Side-chain replacements in a nanobody against a hemerythrin-like metal-binding protein

Target, hemerythrin-like metal-binding protein: MALMVWNDKFSVGVKELDDHHKKLVALVNELHDAMKVGKTKEIMDDIIARLTDYTKFHFLAEEKYMVKYSYPQYTQHKLEHDKFTEKVLQFQKDLKDGKFAISMEIMTFLKDWLINHISGSDKKYGPFFNEHGLK

Starting nanobody, numbered sequentially like the target: QVQLVESGGGLVQAGGSLRLSCAASGYISGIDFMGWFRQAPGKEREGVAAMNDEYEIMLYADSVKGRFTISRDKGKNTVYLQMDSLKPEDTATYYCAALESRTYEEGYYQWGQGTQVTVSS

In silico complex, binder last:
Amino acid sequence: MALMVWNDKFSVGVKELDDHHKKLVALVNELHDAMKVGKTKEIMDDIIARLTDYTKFHFLAEEKYMVKYSYPQYTQHKLEHDKFTEKVLQFQKDLKDGKFAISMEIMTFLKDWLINHISGSDKKYGPFFNEHGLK
Amino acid sequence: QVQLVESGGGLVQAGGSLRLSCAASGYISGIDFMGWFRQAPGKEREGVAAMNDEYEIMLYADSVKGRFTISRDKGKNTVYLQMDSLKPEDTATYYCAALESRTYEEGYYQWGQGTQVTVSS
């Protein structure tokens, strides 16, 4: 059973960004599935690396539109992105160091952060982007 | 603040079994997972088993896989470690642990006082 199930209430009203969010959900579910079945550390490290890379790509896409349209809350939104990035870098170090149960900490953080960010901060930009013609 | 109380330690012959219990009380909101660590004399504390019931995940150290089982009692804040096929190298002080998650800061472990497990030849 998937840890996270996409539904339309997660939509931010911009198709490209919704597609990014769906991919992020799928990557978190991939990590969860790997943990439940006990996949190797190498496989979990790969999933985490791909999730990290895709998240950076996604943040740049959001920030590009925010700069293009002069989104009033850009600085606050980017701060959330920067703090996420900082936390993930610490997690990657802990993973390399072999910290016990670090994969469980990573899972909890990713799920909670993604849900809260998409449903909170990302939802706020939807109407603004739509008014500027981005749908 | 969560408080953790271990019980169930003791002396047992190799090949035997013990069941450790950890009762959690106090403020439990924000606990990411609960689990067991152990420390033998002269060694660093090491993780043994951990679980998160919400995500249906249980983790075990390689040295105890297939012999130890972590579980939780429904309706109670009690976590168990069933230890079967015990070996002398399992001799250690066993600590119940709870990890309190912090969004952007390092998580914080809360520890029980420990219970001694001694496995004789």
């Amino acid at each position: 059973m998937a840890l996270m199930v996409w539904n339309d209430k997660f939509s931010v009203g911009v198709k490209e960004l919704d597609d990014h969010h769906k991919k992020l959900v799928a990557l978190v579910n991939e990590l969860h599935d790997a943990m439940k079945v006990g996949k190797t550390k190498e496989i979990m490290d790969d999933i985490i690396a791909r999730l990290t890379d895709y998240t950076k790509f996604h943040f740049l896409a959001e920030e590009k539109y925010m700069v293009k349209y002069s989104y009033p809350q850009y600085t606050q939104h980017k701060l959330e992105h920067d703090k996420f990035t900082e936390k993930v870098l610490q997690f990657q170090k802990d993973l390399k160091d072999g910290k016990f149960a670090i994969s469980m900490e990573i899972m909890t953080f990713l799920k909670d952060w993604l849900i809260n960010h998409i449903s909170g901060s990302d939802k706020k930009y939807g109407p603004f982007f739509n008014e500027h013609g981005l749908k | 603040q969560v408080q953790l109380v271990e019980s169930g330690g003791g002396l047992v012959q190799a090949g035997g079994s013990l069941r450790l219990s950890c009762a959690a009380s106090g403020y439990i909101s924000g606990i990411d997972f609960m689990g067991w660590f152990r420390q033998a004399p002269g060694k660093e504390r090491e993780g043994v088993a951990a679980m998160n019931d919400e995500y249906e995940i249980m983790l075990y150290a390689d040295s105890v896989k297939g012999r130890f089982t972590i579980s939780r009692d429904k309706g109670k804040n009690t976590v168990y470690l069933q230890m079967d096929s015990l070996k002398p190298e399992d001799t250690a002080t066993y600590y119940c642990a709870a990890l309190e998650s912090r969004t952007y800061e390092e998580g914080y472990y809360q520890w029980g006082q420990g219970t001694q497990v001694t496995v004789s030849s």

All structures and effects described here came from computational prediction, not from measurement.

1. The predicted verdict on A50V+N52W+Y55N+Y104D was greatly reduced binding relative to the parent, the best design so far. No reliable pose emerged. In the parent, binder Ala50 and Asn52 lay against target Phe100 and Met104, Tyr55 against target Leu3, Met107, Thr108 and Lys111, and Tyr104 against target Lys83 and Trp113. Crowding at the first two sites or loss of the aromatic rings could have been responsible.

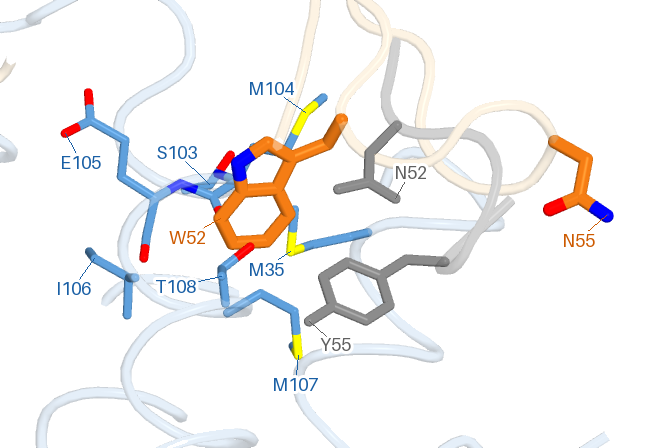
Y55N and N52W overlaid on the parent's pose near target Met35, Met104, Met107 and Thr108, with old side chains gray, new ones orange and target residues blue. Throughout, dashed lines are the polar contacts of just the one model drawn; some don't hold up in repeat predictions, and the text doesn't count them.

2. M51Y+L99K+R102L+Y104N fell far short of the parent in predicted binding. Binder positions 51 and 102 had scarcely reached the target. In CDR3, however, Asn104 lost the tyrosine's packing and its hydrogen bond to target Trp113, while Lys99 only grazed target Glu105 despite their opposite charges. Lost packing was a plausible cause.

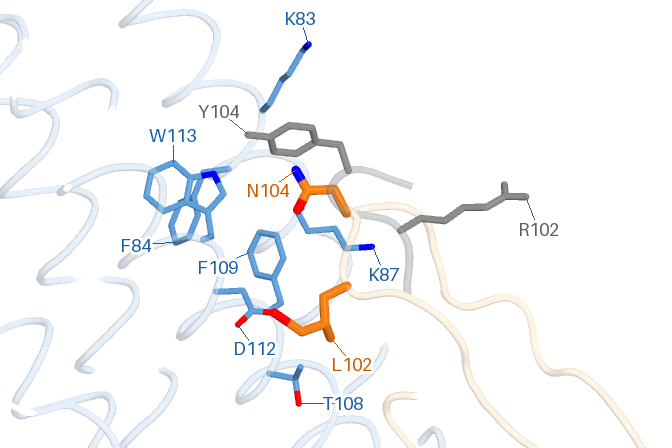
Y104N and R102L near target Lys83, Lys87, Phe109 and Trp113.

3. Carrying F33M+Y55P+T103S+E105S, the nanobody was predicted to bind far more weakly, and it could not be placed reliably. Binder Phe33 in CDR1 had covered target Ala101 and Met104, and the backbone of Tyr55 had hydrogen-bonded to target His32. Proline restricts the backbone and lacks an amide hydrogen, so it may have disturbed that CDR2 contact. The serines replaced binder Thr103, a marginal contact, and Glu105, whose backbone had bonded to target Lys87.

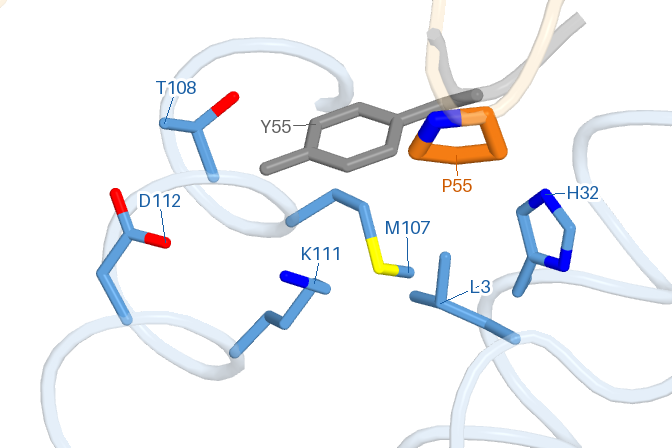
Y55P superimposed on the parent's pose beside target Leu3, His32, Met107 and Lys111.

4. Benchmarked against the parent, F33L+Y55L+Y104T+Y109H ranked lower for predicted binding. Binder Leu55 still packed against target Leu3 and Met107 and kept the backbone bond to His32, while Leu33 met target Met104 and Glu105. Binder Thr104 lost the contact with target Trp113, and His109 made no lasting contact. The losses in CDR3 seemed a likelier explanation than either leucine.

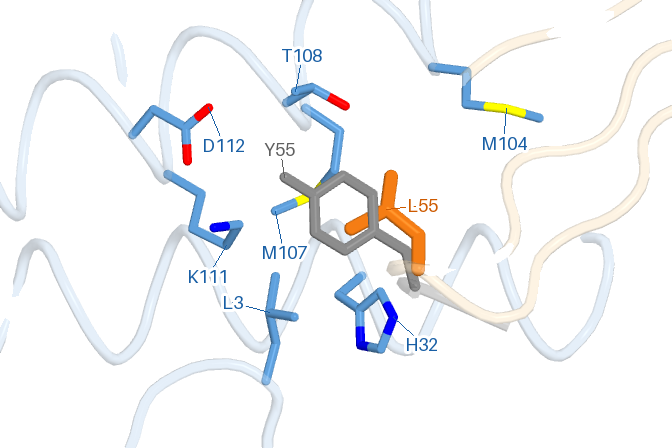
Y55L among target Leu3, His32, Met107 and Thr108.

5. With E54A+E56N+L59F adopted, the target was expected to be held far more weakly. The model found no dependable pose. Binder Glu54 and Glu56 had formed salt bridges with target Lys111 and Lys36, which neutral side chains cannot do. A rigid ring may also have fitted poorly where binder Leu59 had met target Ala101 and Met104.

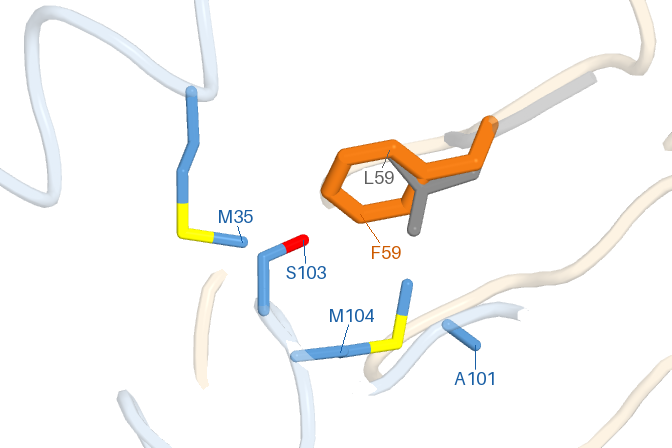
L59F placed on the parent's pose near target Met35, Ala101 and Met104.

6. With I57V+Y104D+E106W, computed binding came out much weaker, and the pose was uncertain. Valine shortened binder Ile57, which had rested on target His32, Met35 and Met104, and tryptophan removed the charge that had paired binder Glu106 with target Lys99. Aspartate replaced the ring of binder Tyr104, probably a poor exchange beside the aromatic target Trp113.

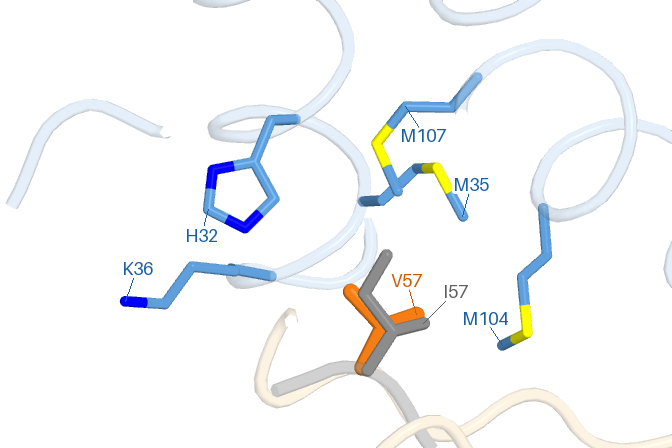
I57V beside target His32, Met35 and Met104.

7. For L99A+R102E+T103N, the predicted verdict was sharply reduced binding. None of the new CDR3 side chains held a steady contact, whereas binder Leu99 had packed against target Glu105. The pose shifted, separating binder Asp32 from target Thr108 and Tyr55 from target Met107. This suggested that the loop helped position the whole nanobody.

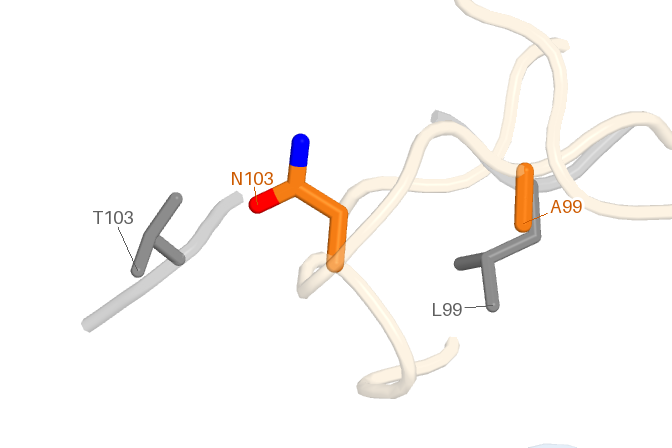
T103N and L99A, with the parent laid onto the variant's pose and no target residue near enough to draw.

8. L99Y outperformed the parent in predicted binding. Binder Tyr99 kept the packing against target Glu105 and added a hydrogen bond to it, as a ring tipped with a hydroxyl can. Binder Phe33 also reached that glutamate, and Ser101 met target Thr108. These gains apparently outweighed the lost hydrogen bonds from binder Asp32 to target Thr108 and from Tyr104 to target Trp113. This variant became the parent.

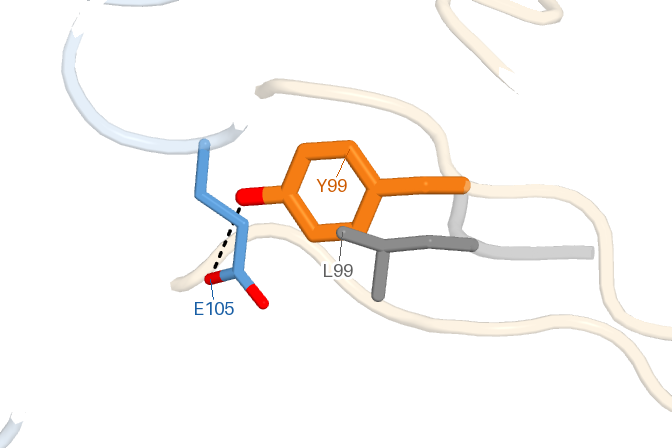
L99Y next to target Glu105.

9. Bearing A50Q+Y55N+Y99K, the nanobody was predicted to be a far weaker binder, with no trustworthy pose. Glutamine put a longer, polar group where binder Ala50 had met target Phe100. Asparagine offered little nonpolar surface to target Leu3 and Met107, and lysine removed the ring facing target Glu105. Any of these could have contributed.

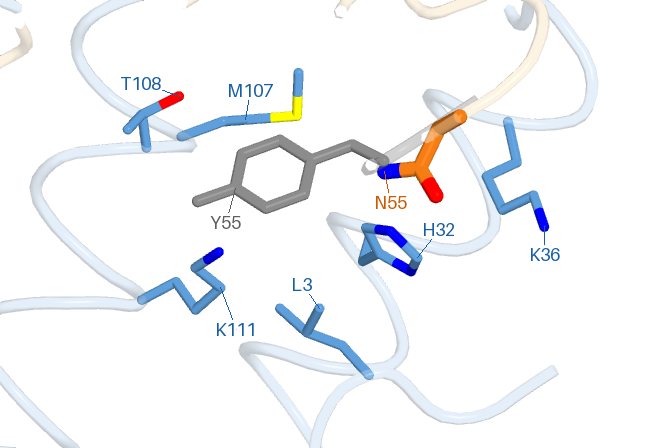
Y55N near target Leu3, His32, Met107 and Lys111.

10. Set against the parent, N52D+E56M+S101T+Y109Q ranked far lower for predicted binding and gave no convincing pose. Methionine could not keep the salt bridge from binder Glu56 to target Lys36, and glutamine may have been too short to copy the hydrogen bond that binder Tyr109 now made with target Glu105. The other replacements added charge near target Met104 and bulk against target Thr108.

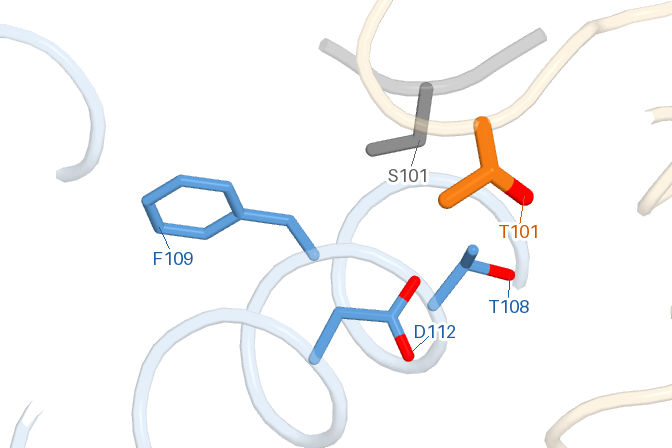
S101T overlaid on the parent's pose near target Thr108, Phe109 and Asp112.

11. With D32R+Y55L+M58T+E105F in place, the target was expected to be held more tightly. Binder Asp32 had sat near the like-charged target Asp112, and arginine turned that pairing into a salt bridge. Binder Phe105 kept its backbone bond to target Lys87 and added packing against Lys83, Lys87, Phe109 and Trp113. Binder Leu55 retained the contacts with target Leu3, His32 and Met107, while Thr58 only brushed target Met104. Binder Tyr104 gained a hydrogen bond to target Asn116, although Tyr99 lost its bond to target Glu105. The charge reversal and the new ring were plausible contributors, but neither was tested alone. All four replacements were carried forward.

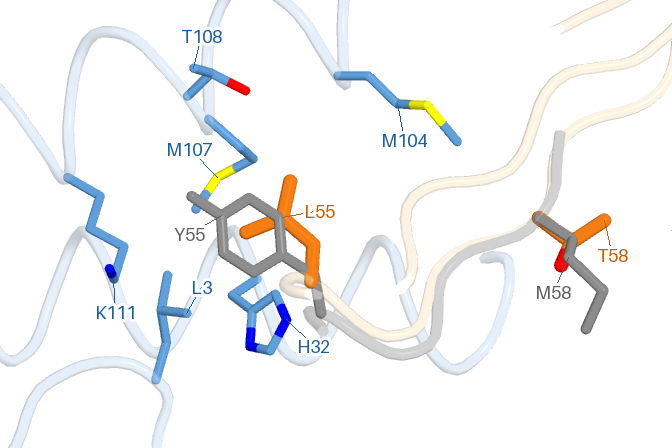
Y55L and M58T with target Leu3, His32, Met104 and Met107.

12. With E106D, predicted binding came out about equal to the parent's. Binder Glu106 no longer had its original salt bridge to target Lys99, and the shorter aspartate made no steady contact either. With no interaction at stake, little change was unsurprising, and the parent was retained.

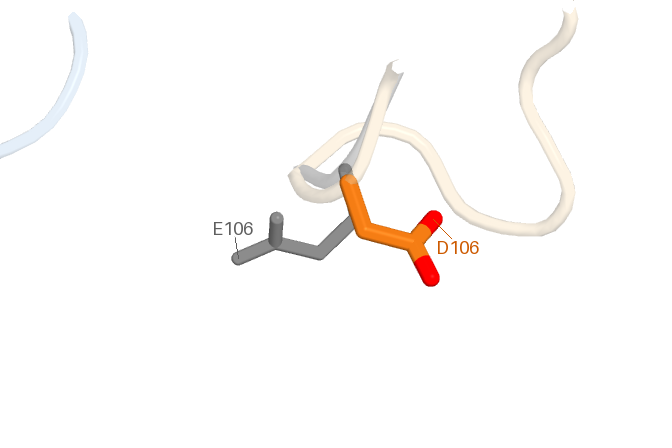
E106D, with no target residue close enough to be drawn.

13. The computed verdict on F33S+Y99L+Y109F was much reduced binding, without a reliable pose. All three binder residues had packed against target Glu105. Serine removed the ring that also covered target Ala101 and Met104, and phenylalanine removed the hydroxyl available to bond with the glutamate. Leu99 had supported a pose in the starting design, so that reversion alone seemed an incomplete explanation.

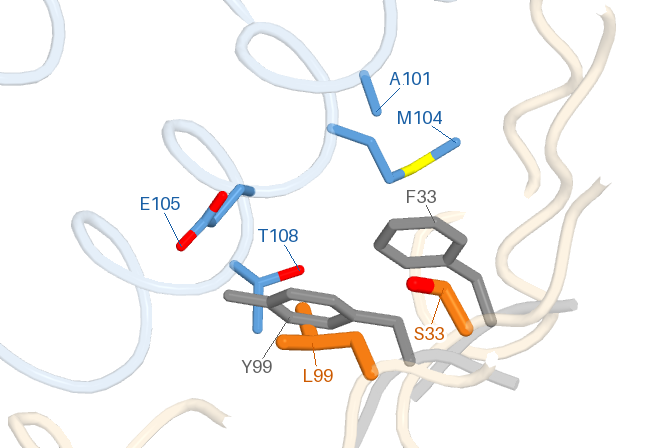
F33S and Y99L near target Ala101, Met104 and Glu105.

14. F33A+A50P+Y99E+Y109F underperformed the parent by a wide predicted margin, and its placement was uncertain. Besides removing the binder's Phe33 ring and Tyr109 hydroxyl, it put an acid at position 99, where target Glu105 would probably repel it. Proline may also have distorted the binder strand where Ala50 had met target Phe100 and Met104.

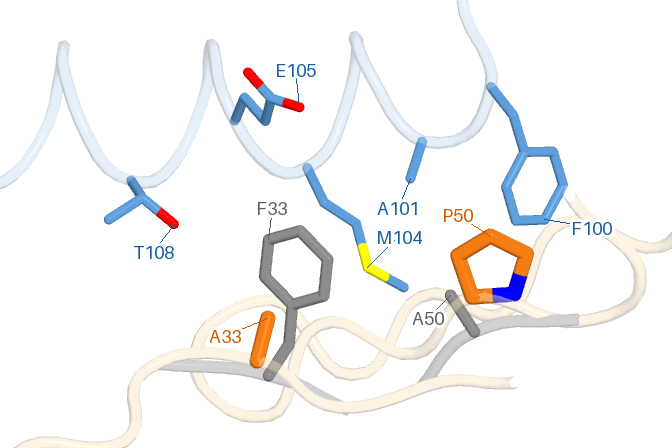
A50P and F33A superimposed on the parent's pose near target Phe100, Ala101, Met104 and Glu105.

15. Carrying E56D+I57L+G107T, the nanobody was predicted to be a stronger binder than the parent. Binder Asp56 preserved the salt bridge with target Lys36. Binder Leu57 stayed against target His32 and Met35, exchanging Met104 for Lys36 and Met107. Where glycine had made no steady contact, binder Thr107 hydrogen-bonded to target Lys87, while the backbone bond from binder Phe105 to that lysine disappeared. Binder Asn52 also gained a hydrogen bond to target Thr108. The gain may have reflected a closer fit in either loop, and the whole set passed into the new parent.

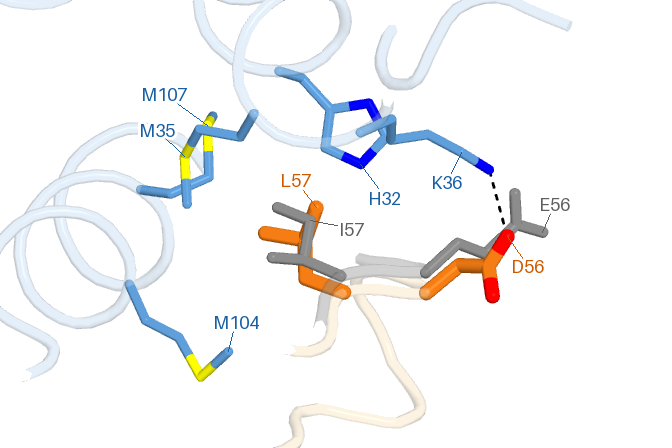
I57L and E56D beside target His32, Met35, Lys36 and Met107.

16. Compared with the parent, L55P+Y99L+Y109R ranked far lower for predicted binding and had no dependable pose. Proline again threatened the backbone bond from binder position 55 to target His32, along with the packing on Leu3, Met107 and Thr108. Both binder tyrosines facing target Glu105 were removed, and the positive charge of arginine was apparently not enough to offset the combined losses.

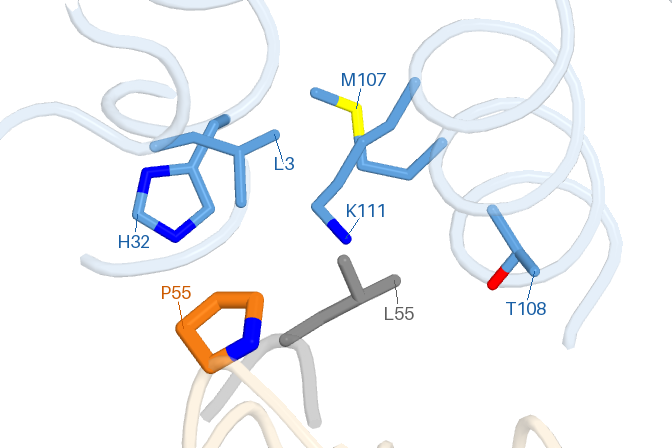
L55P near target Leu3, His32, Met107 and Thr108.

The best design overall was variant 15, which carried D32R+Y55L+E56D+I57L+M58T+L99Y+E105F+G107T. It had a confidently modelled interface and far better predicted binding than the starting nanobody.

Final sequence: QVQLVESGGGLVQAGGSLRLSCAASGYISGIRFMGWFRQAPGKEREGVAAMNDELDLTLYADSVKGRFTISRDKGKNTVYLQMDSLKPEDTATYYCAAYESRTYFETYYQWGQGTQVTVSS

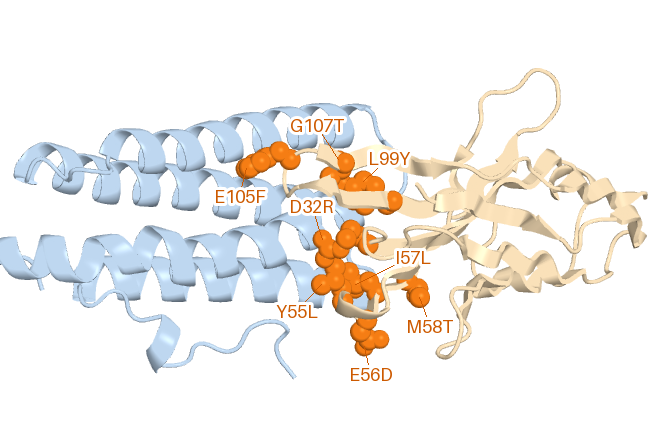
The whole final complex, with the target pale blue, the binder pale orange and side chains that differ from the start shown as orange spheres.

Against this target, the predictions favored nonpolar cover for the surface formed by Leu3, Met35, Phe100, Ala101, Met104 and Met107. Binder Phe33, framework Phe37, a small Ala50 and leucines at 55, 57 and 59 supplied it, with the backbone at 55 bonded to target His32. Around that surface they favored complementary charges: binder Arg32 for target Asp112, Glu54 for target Lys111, and an acid at 56 for target Lys36.

In CDR3 they favored aromatic side chains, with binder Tyr99 and Tyr109 against target Glu105, and binder Tyr104 and Phe105 against target Phe109 and Trp113. Binder Thr107 and Asn52 added hydrogen bonds to target Lys87 and Thr108, while position 106 accepted either acid.

The predictions disfavored variants with proline or asparagine at binder position 55, small polar residues at 104, a neutral residue at 56, alanine or a charge at 99, or the loss of Phe33 or Tyr109. Only L99Y and E106D were tested alone, so the other preferences remain inferences from combined replacements.